# Mutating a nanobody against ribosomal protein bS6

The target is small ribosomal subunit protein bS6: MDTVQRNYELTYILPGSLTDSEVAQLKTQVEQILKKFSAQVLKNEDWGRRPLAYTIVHEGKKQNDGVYTHVVFALEPSKAPALEREVYLSNVVMRHLLVVAEEVEEEVTPEA

The starting nanobody, numbered sequentially along its chain: EVQLVESGGGLVQAGGSLRLSCVASGINIELSLMAWYRQPPGNERDWVATILDWNPRYADSVKGRFTVSRDNAKNTLYLQMNSLEPEDTATYYCWDFVAQIWGQGTLVTVSS

The two are predicted to dock like this:
């Protein structure tokens, strides 16, 4: 059964004051949201713990650092608004950015 | 106070080039994840490009034609637009991910 899917990129920031173990727990919660919507994760990159360009107040606490994560996944486009709403309402992440990433064609290596 | 001010828009013939600028104040662009969006007339805002550090990402519709870059000394984000097409006609917005602040936009019109 063919389902039309499109690639998406989700970049999100977790509070930088969290321990690495707490960060892993929250990443798991984000992964569960992706799984709930049947998103097929293609790439999951840790972009690191780094200073924020702007202080974020999250759950009553000031955060000057964040842990950035970048996920590429395939998803049926009709599910994207609900997935993004759930990420927002969960309050797991301080910030998220969801963009449509069309298929990335790899360069063809010439045959000798 | 964080402000983003776009400039460099104008009327250009198809096949031409423009460079847009986004001057930031109140935020250190070097620490920022910055993006360009565009809103074609009568349509919703579309993602164009994102840059964190020196690692840009592009929407497929502009890949190979547009280049995002920044000059940290001038606290300025750039969008170099080459091989412009009438479909690139839009108001272009600069956006900061962490502060969630938009610029006021700069209009680009590409005539056939």
């Amino acid at each position: 059964m063919d389902t039309v899917q499109r690639n998406y990129e989700l970049t999100y920031i977790l509070p930088g004051s969290l321990t690495d173990s707490e960060v892993a727990q929250l990443k798991t919660q984000v992964e569960q949201i992706l799984k709930k919507f049947s998103a097929q994760v293609l790439k999951n990159e840790d972009w690191g713990r780094r200073p924020l360009a702007y202080t974020i107040v999250h759950e009553g606490k000031k955060q000057n650092d964040g842990v950035y994560t970048h996920v590429v996944f395939a998803l049926e486009p009709s599910k994207a608004p609900a997935l993004e709403r759930e990420v927002y309402l969960s309050n797991v992440v301080m910030r998220h950015l969801l963009v449509v990433a069309e298929e990335v064609e790899e360069e063809v290596t010439p045959e000798a | 106070e964080v402000q983003l001010v776009e400039s460099g828009g104008g009327l250009v013939q198809a096949g031409g080039s423009l460079r847009l600028s986004c001057v930031a104040s109140g935020i250190n662009i070097e620490l920022s994840l910055m993006a360009w969006y565009r809103q074609p007339p009568g349509n919703e805002r579309d993602w164009v490009a994102t840059i964190l550090d020196w690692n840009p990402r592009y929407a497929d519709s502009v890949k190979g034609r547009f280049t995002v870059s920044r000059d940290n000394a001038k606290n300025t984000l750039y969008l170099q637009m080459n091989s412009l097409e009438p479909e690139d006609t839009a108001t272009y917005y600069c956006w900061d991910f962490v502060a969630q602040i938009w610029g006021q936009g700069t209009l680009v019109t590409v005539s056939s």

All structures and effects on binding here are a prediction model's presumably reasonable guesses, not measurements.

## Trial 1: D53Q and R57S

Q: Is the D53Q/R57S variant predicted to bind more strongly than the starting design?

A: No, it is predicted to bind more weakly. In the binder's CDR2, Asp53 forms a salt bridge with target Arg50, and Arg57 with target Glu9. The neutral replacements yield no reliable binding pose. Losing the charge pairs probably hurts, though their contributions cannot be separated.

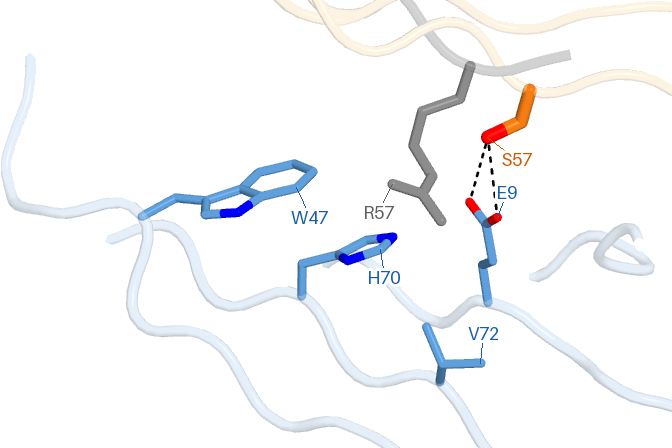
R57S, with the old side chain gray, the new one orange, and target Glu9, Trp47, His70 and Val72 blue. Here and below, any dashes link polar atoms that lie close in one sampled model; the discussion ignores those that don't recur across predictions.

## Trial 2: V98Q

Q: Is V98Q positive, negative or null for predicted affinity?

A: Negative, most likely. Val98, in the binder's CDR3, nestles against target Leu52, Tyr54 and Ile56 and makes a backbone hydrogen bond to target Arg95. With glutamine, the binder's placement becomes uncertain, perhaps because a neutral amide poorly replaces that hydrophobic packing.

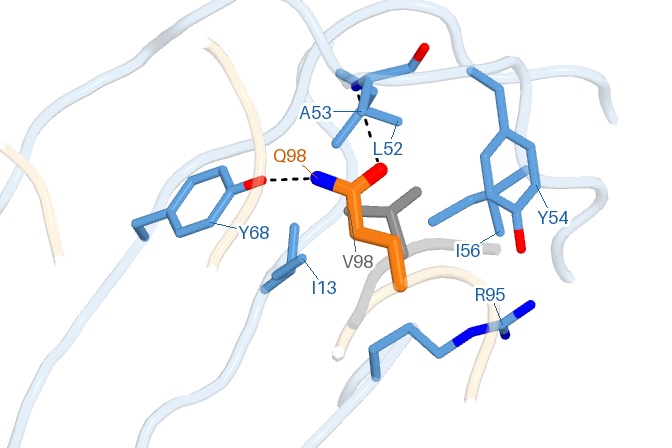
V98Q beside target Leu52, Tyr54 and Ile56.

## Trial 3: V98W

Q: Would the V98W variant bind more weakly or more strongly than the starting design?

A: Far more weakly, the prediction suggests. No dependable pose emerges. Tryptophan is hydrophobic, but its double ring is probably too bulky for valine's place beside target Leu52, Tyr54 and Ile56.

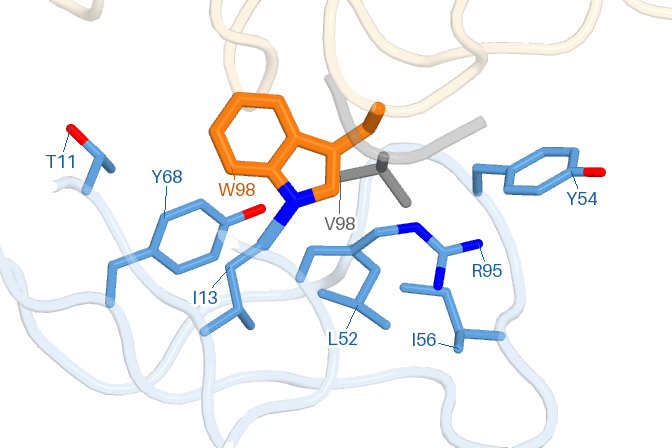
V98W among target Leu52, Tyr54, Ile56 and Tyr68.

## Trial 4: V98L

Q: Is binding preserved in the V98L variant?

A: No, predicted binding is reduced. Even this conservative mutation leaves the pose unresolved. Leucine branches farther from the backbone than valine, so its shape may suit the site less well.

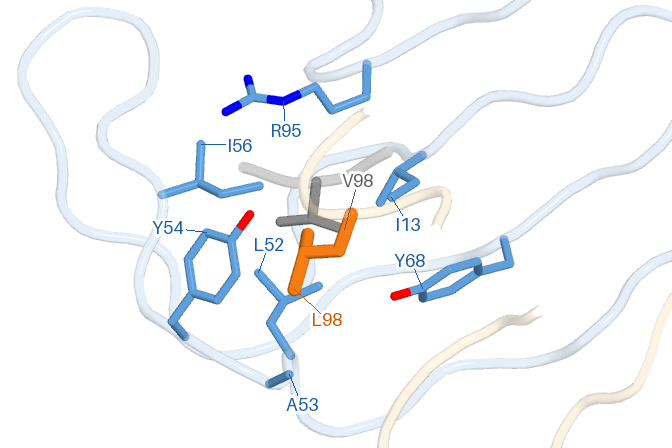
V98L near target Leu52, Tyr54 and Ile56.

## Trial 5: F97H

Q: Is the F97H variant predicted to bind more strongly?

A: No, modelled binding is weaker. The binder's CDR3 Phe97 lies across target Thr11, Ile13, Arg95, His96 and Leu97. Histidine keeps only the packing against target Leu97 and adds a backbone hydrogen bond to Arg95. The binder shifts: its Trp95 leaves target Leu97, and its Asp60 trades target Glu102 for a salt bridge with Arg6. A polar ring may suit this partly hydrophobic surface poorly.

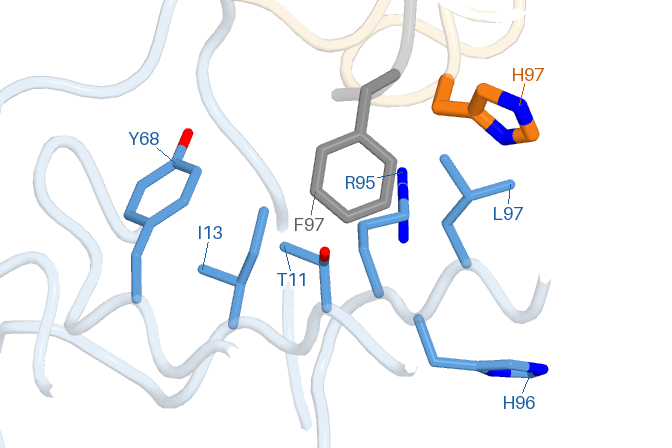
F97H with target Thr11, Ile13, Arg95 and Leu97.

## Trial 6: F97L

Q: How does F97L rate for predicted affinity: positive, negative or null?

A: Positive, most likely, and it is carried forward. Leucine gives up target Thr11 and Ile13, still rests against Arg95, His96 and Leu97, and gains a backbone hydrogen bond to Arg95. Binder Ile27 moves from target Ala53 to Tyr54. Histidine makes that hydrogen bond too, so leucine's advantage may lie in combining it with a compact, nonpolar side chain.

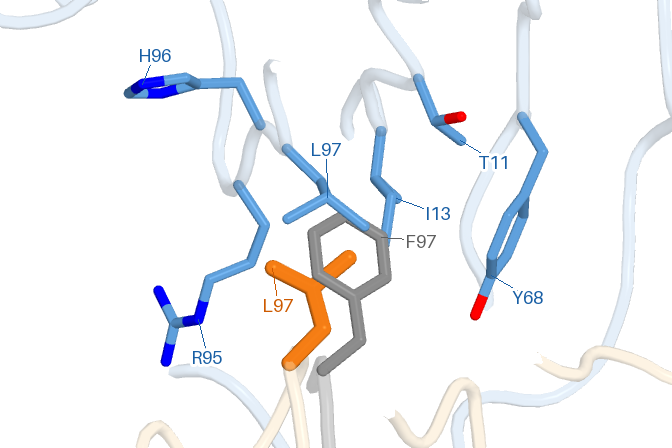
F97L with target Arg95, His96 and Leu97.

## Trial 7: V98I

Q: Would adding V98I to the best design so far weaken or strengthen binding?

A: Probably neither; the predictions are roughly equal, and valine stays. Isoleucine branches like valine and retains target Tyr54, Ile56 and the backbone bond to Arg95, but not Leu52. Changes elsewhere may cancel out. Binder Ile27 and Lys63 gain contacts with target Ala53 and Glu102, respectively, while binder Asp53 loses its salt bridge and binder Leu97 parts from target Leu97.

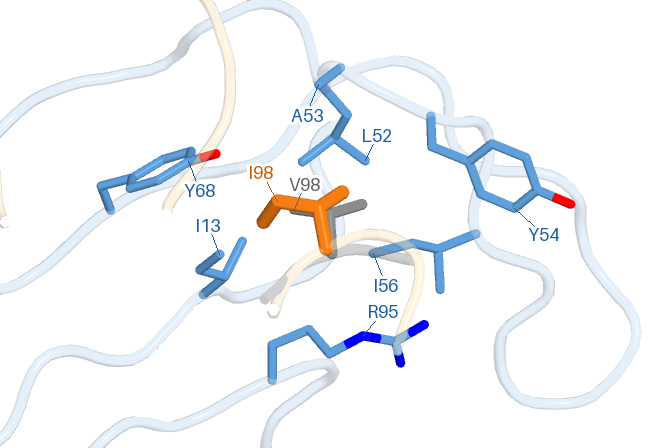
V98I beside target Leu52, Tyr54 and Ile56.

## Trial 8: V98E

Q: Is binding preserved in the V98E variant?

A: It is predicted to be preserved and improved, so V98E joins F97L. Glutamate packs against target Leu52 and Ala53 and hydrogen-bonds to Tyr68 and the backbone of Ala53 and Tyr54. The backbone bond to target Arg95 remains. Binder Ile27 regains target Ala53, while the two chains' Leu97 residues separate. This seemingly hydrophobic site apparently rewards a carboxylate, which can accept hydrogen bonds on both oxygens, whereas glutamine's amide has only one.

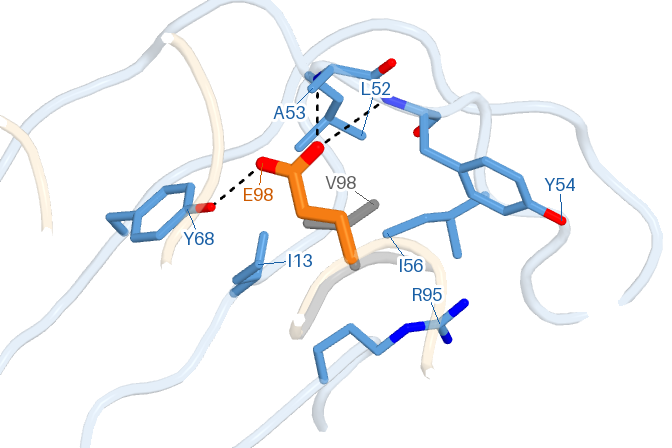
V98E with target Ala53, Tyr54 and Tyr68.

## Trial 9: L97E and E98L

Q: Is the L97E/E98L variant predicted to bind more strongly than the best design so far?

A: No, predicted binding is far weaker. Both swapped residues keep backbone bonds to target Arg95, and binder Glu97 touches target Arg95 and His96. Binder Leu98 meets target Ala53 and Arg95 but cannot make glutamate's side-chain hydrogen bonds. Binder Leu33 also loses target Thr11 and Leu97, and binder Leu52 loses target Tyr68. Net charge is unchanged, so placement seems to be what matters.

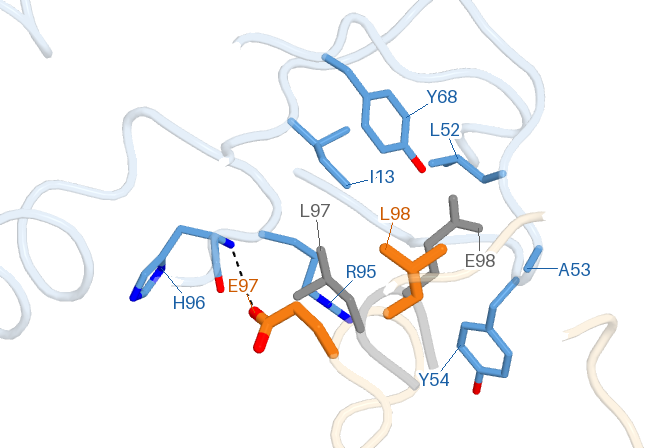
L97E and E98L near target Ala53, Tyr68, Arg95 and His96.

## Trial 10: E98W and A99F

Q: Are E98W and A99F together positive, negative or null for predicted affinity?

A: Strongly negative, most likely. Large rings replace the binder's hydrogen-bonding Glu98 and its small Ala99, which sits against target Tyr54. No trustworthy pose results. Crowding and lost hydrogen bonds are plausible causes, but neither mutation can be singled out.

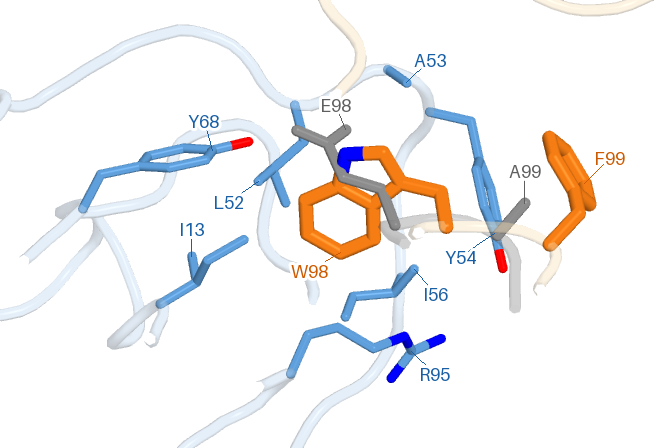
E98W and A99F near target Ala53, Tyr54 and Tyr68.

## Trial 11: L52F and Q100E

Q: Would the L52F/Q100E variant bind more weakly or more strongly than the best design so far?

A: More strongly, by prediction, and both mutations are kept. In CDR2, Phe52 retains leucine's contacts with target Trp47 and Tyr68 and also reaches Arg50. In CDR3, Glu100 leans on target Arg95 as glutamine does, and adds a salt bridge. Binder Leu97 picks up target Ile13. The broader ring, the new charge pair or both could be responsible.

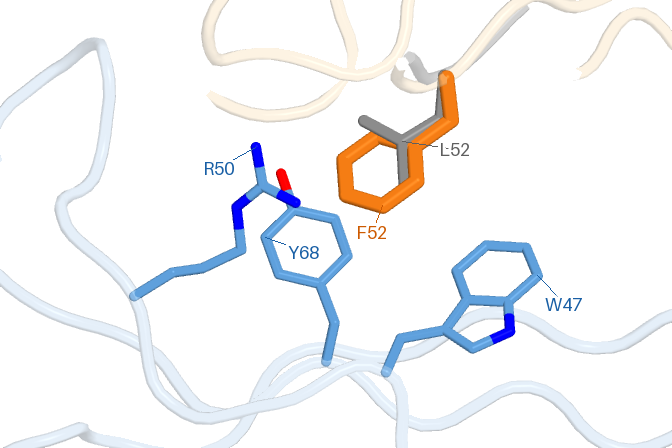
L52F with target Trp47, Arg50 and Tyr68.

## Trial 12: I27Y and S32K

Q: Is binding preserved in the I27Y/S32K variant?

A: No, predicted binding is sharply reduced. In CDR1, Tyr27 keeps isoleucine's contacts with target Ala53 and Tyr54. Binder Ser32 only grazes target Ala53 and Tyr68, whereas lysine presses against Ala53 and hydrogen-bonds to the backbone of target Pro51. However, binder Leu31 and Glu98 lose their packing against target Ala53, and Glu98 loses its bond to the target's Tyr54 backbone. The added bulk may unsettle the hold on this loop.

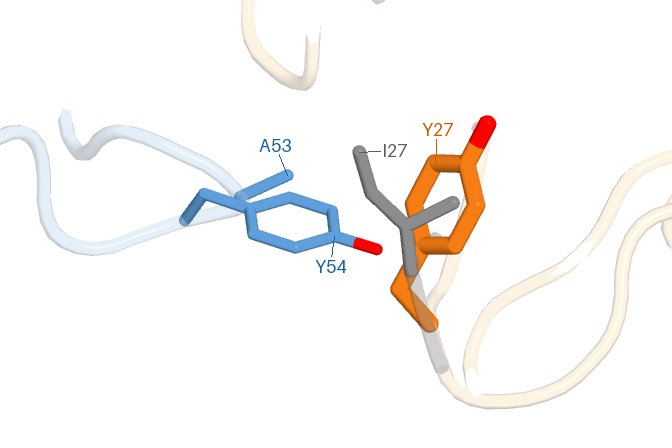
I27Y beside target Ala53 and Tyr54.

## Trial 13: E98I

Q: Is the E98I variant predicted to bind more strongly?

A: No, it is expected to bind more weakly. Isoleucine restores valine-like packing against target Leu52, Tyr54 and Ile56 but forfeits glutamate's side-chain hydrogen bonds, which seem to be worth more. Binder Leu97 also trades target Ile13 for target Leu97, which loses touch with binder Leu33.

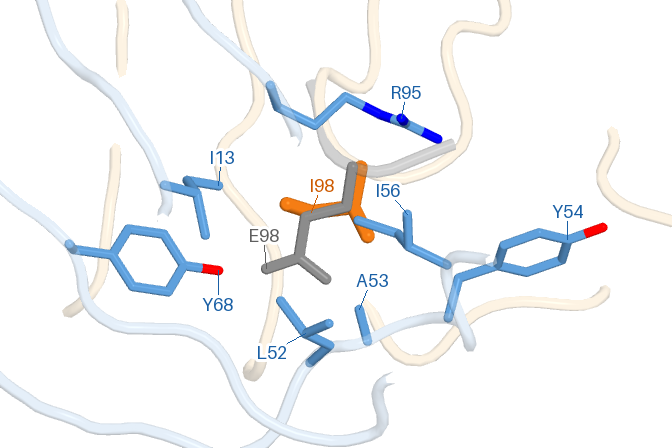
E98I among target Leu52, Tyr54, Ile56 and Tyr68.

## Trial 14: E98D

Q: Is E98D positive, negative or null for predicted affinity?

A: Strongly negative, most likely. Aspartate keeps the charge and the hydrogen bonds to target Ala53, Tyr68 and Arg95. One carbon shorter, it misses target Leu52 and the Tyr54 backbone, and binder Ile27 loses target Ala53. Reach appears to matter, though the contacts do not fully explain so large a drop.

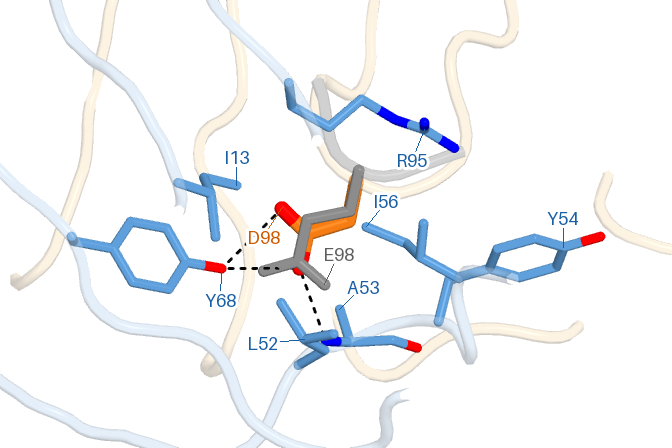
E98D with target Leu52, Ala53, Tyr54 and Tyr68.

## Trial 15: W95S and A99L

Q: Would the W95S/A99L variant bind more weakly or more strongly than the best design so far?

A: Far more weakly, according to the prediction. In CDR3, Trp95 normally covers target Leu97 and Ala99 meets target Tyr54, but this variant cannot be placed reliably. Serine may leave a gap, leucine may crowd the tyrosine, or both.

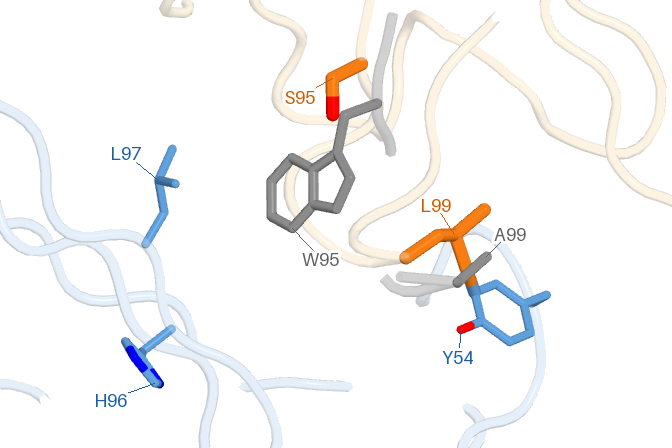
W95S and A99L near target Tyr54, His96 and Leu97.

## Trial 16: L31A

Q: Is binding preserved in the L31A variant?

A: Yes, predicted binding is essentially preserved. Alanine at this CDR1 position still touches target Ala53, suggesting that leucine's extra carbons add little. With no clear gain, the binder keeps Leu31.

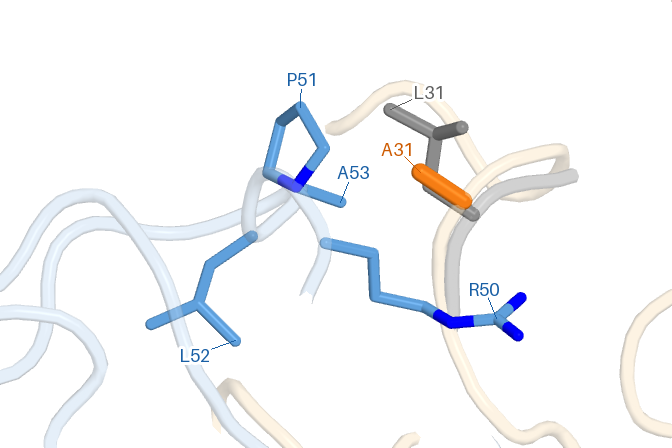
L31A beside target Pro51, Leu52 and Ala53.

## Trial 17: R57K

Q: Is the R57K variant predicted to bind more strongly?

A: No, modelled binding appears comparable, and the binder keeps Arg57. Lysine reproduces arginine's packing and salt bridge with target Glu9, so either positive side chain seems to serve.

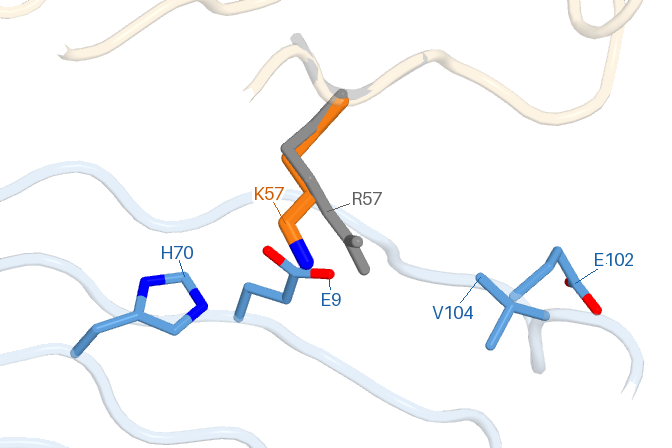
R57K with target Glu9, His70 and Glu102.

## Trial 18: L97S

Q: How does L97S rate for predicted affinity: positive, negative or null?

A: Strongly negative, most likely. Binder Leu97 sits against target Ile13, Arg95 and His96, with a backbone bond to Arg95. Serine merely brushes target Arg95 and Leu97. Binder Trp95 loses target Leu97, and binder Glu98 loses its bond to the target's Tyr54 backbone. New contacts from binder Thr50 to target Leu97 and binder Glu98 to target Ile13 apparently fail to compensate. Leucine may help seat its neighbours.

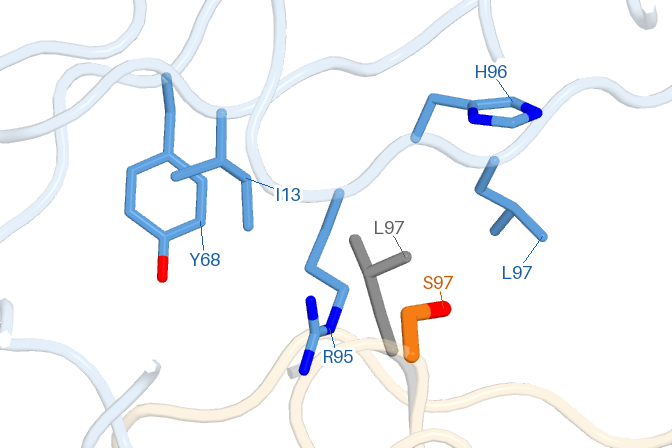
L97S near target Ile13, Arg95, His96 and Leu97.

## The design with L52F, F97L, V98E and Q100E

The best design overall carries these four mutations and is predicted to bind far better than the starting nanobody, with a confidently modelled interface.

Its sequence: EVQLVESGGGLVQAGGSLRLSCVASGINIELSLMAWYRQPPGNERDWVATIFDWNPRYADSVKGRFTVSRDNAKNTLYLQMNSLEPEDTATYYCWDLEAEIWGQGTLVTVSS

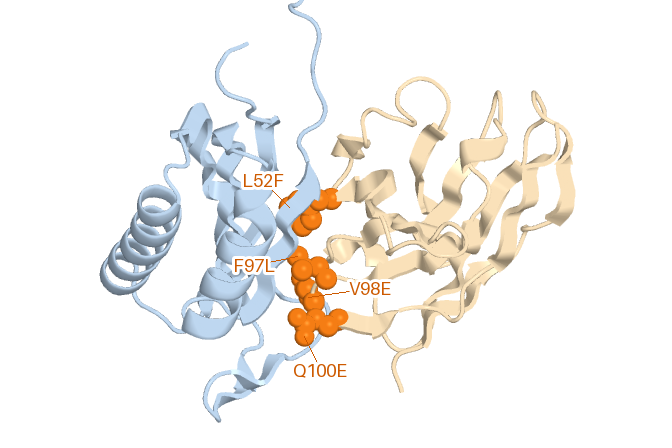
The final complex, with the target pale blue, the binder pale orange and the mutated side chains as orange spheres.

## What this target wants from a binder

The predictions favor a closely fitted CDR3. Binder position 98 does best with glutamate, which reaches target Tyr68 and the backbone of Ala53 and Tyr54. Position 97 favors leucine over phenylalanine, and polar histidine or serine fares poorly. Around them, binder Trp95 covers target Leu97 and small Ala99 meets target Tyr54, though neither is tested alone.

The predictions also favor complementary charges: binder Asp53 opposite target Arg50, and arginine or lysine at binder position 57 opposite target Glu9. Binder Phe52 and Glu100 are favored as a pair, placing a ring against target Trp47, Arg50 and Tyr68 and an acid beside target Arg95.

Binder position 31 tolerates a smaller side chain. The changes to avoid, by these predictions, are neutralizing both CDR2 charges, enlarging positions 27 and 32 together, and replacing Glu98 with a shorter acid, a hydrophobic side chain or a bulky ring.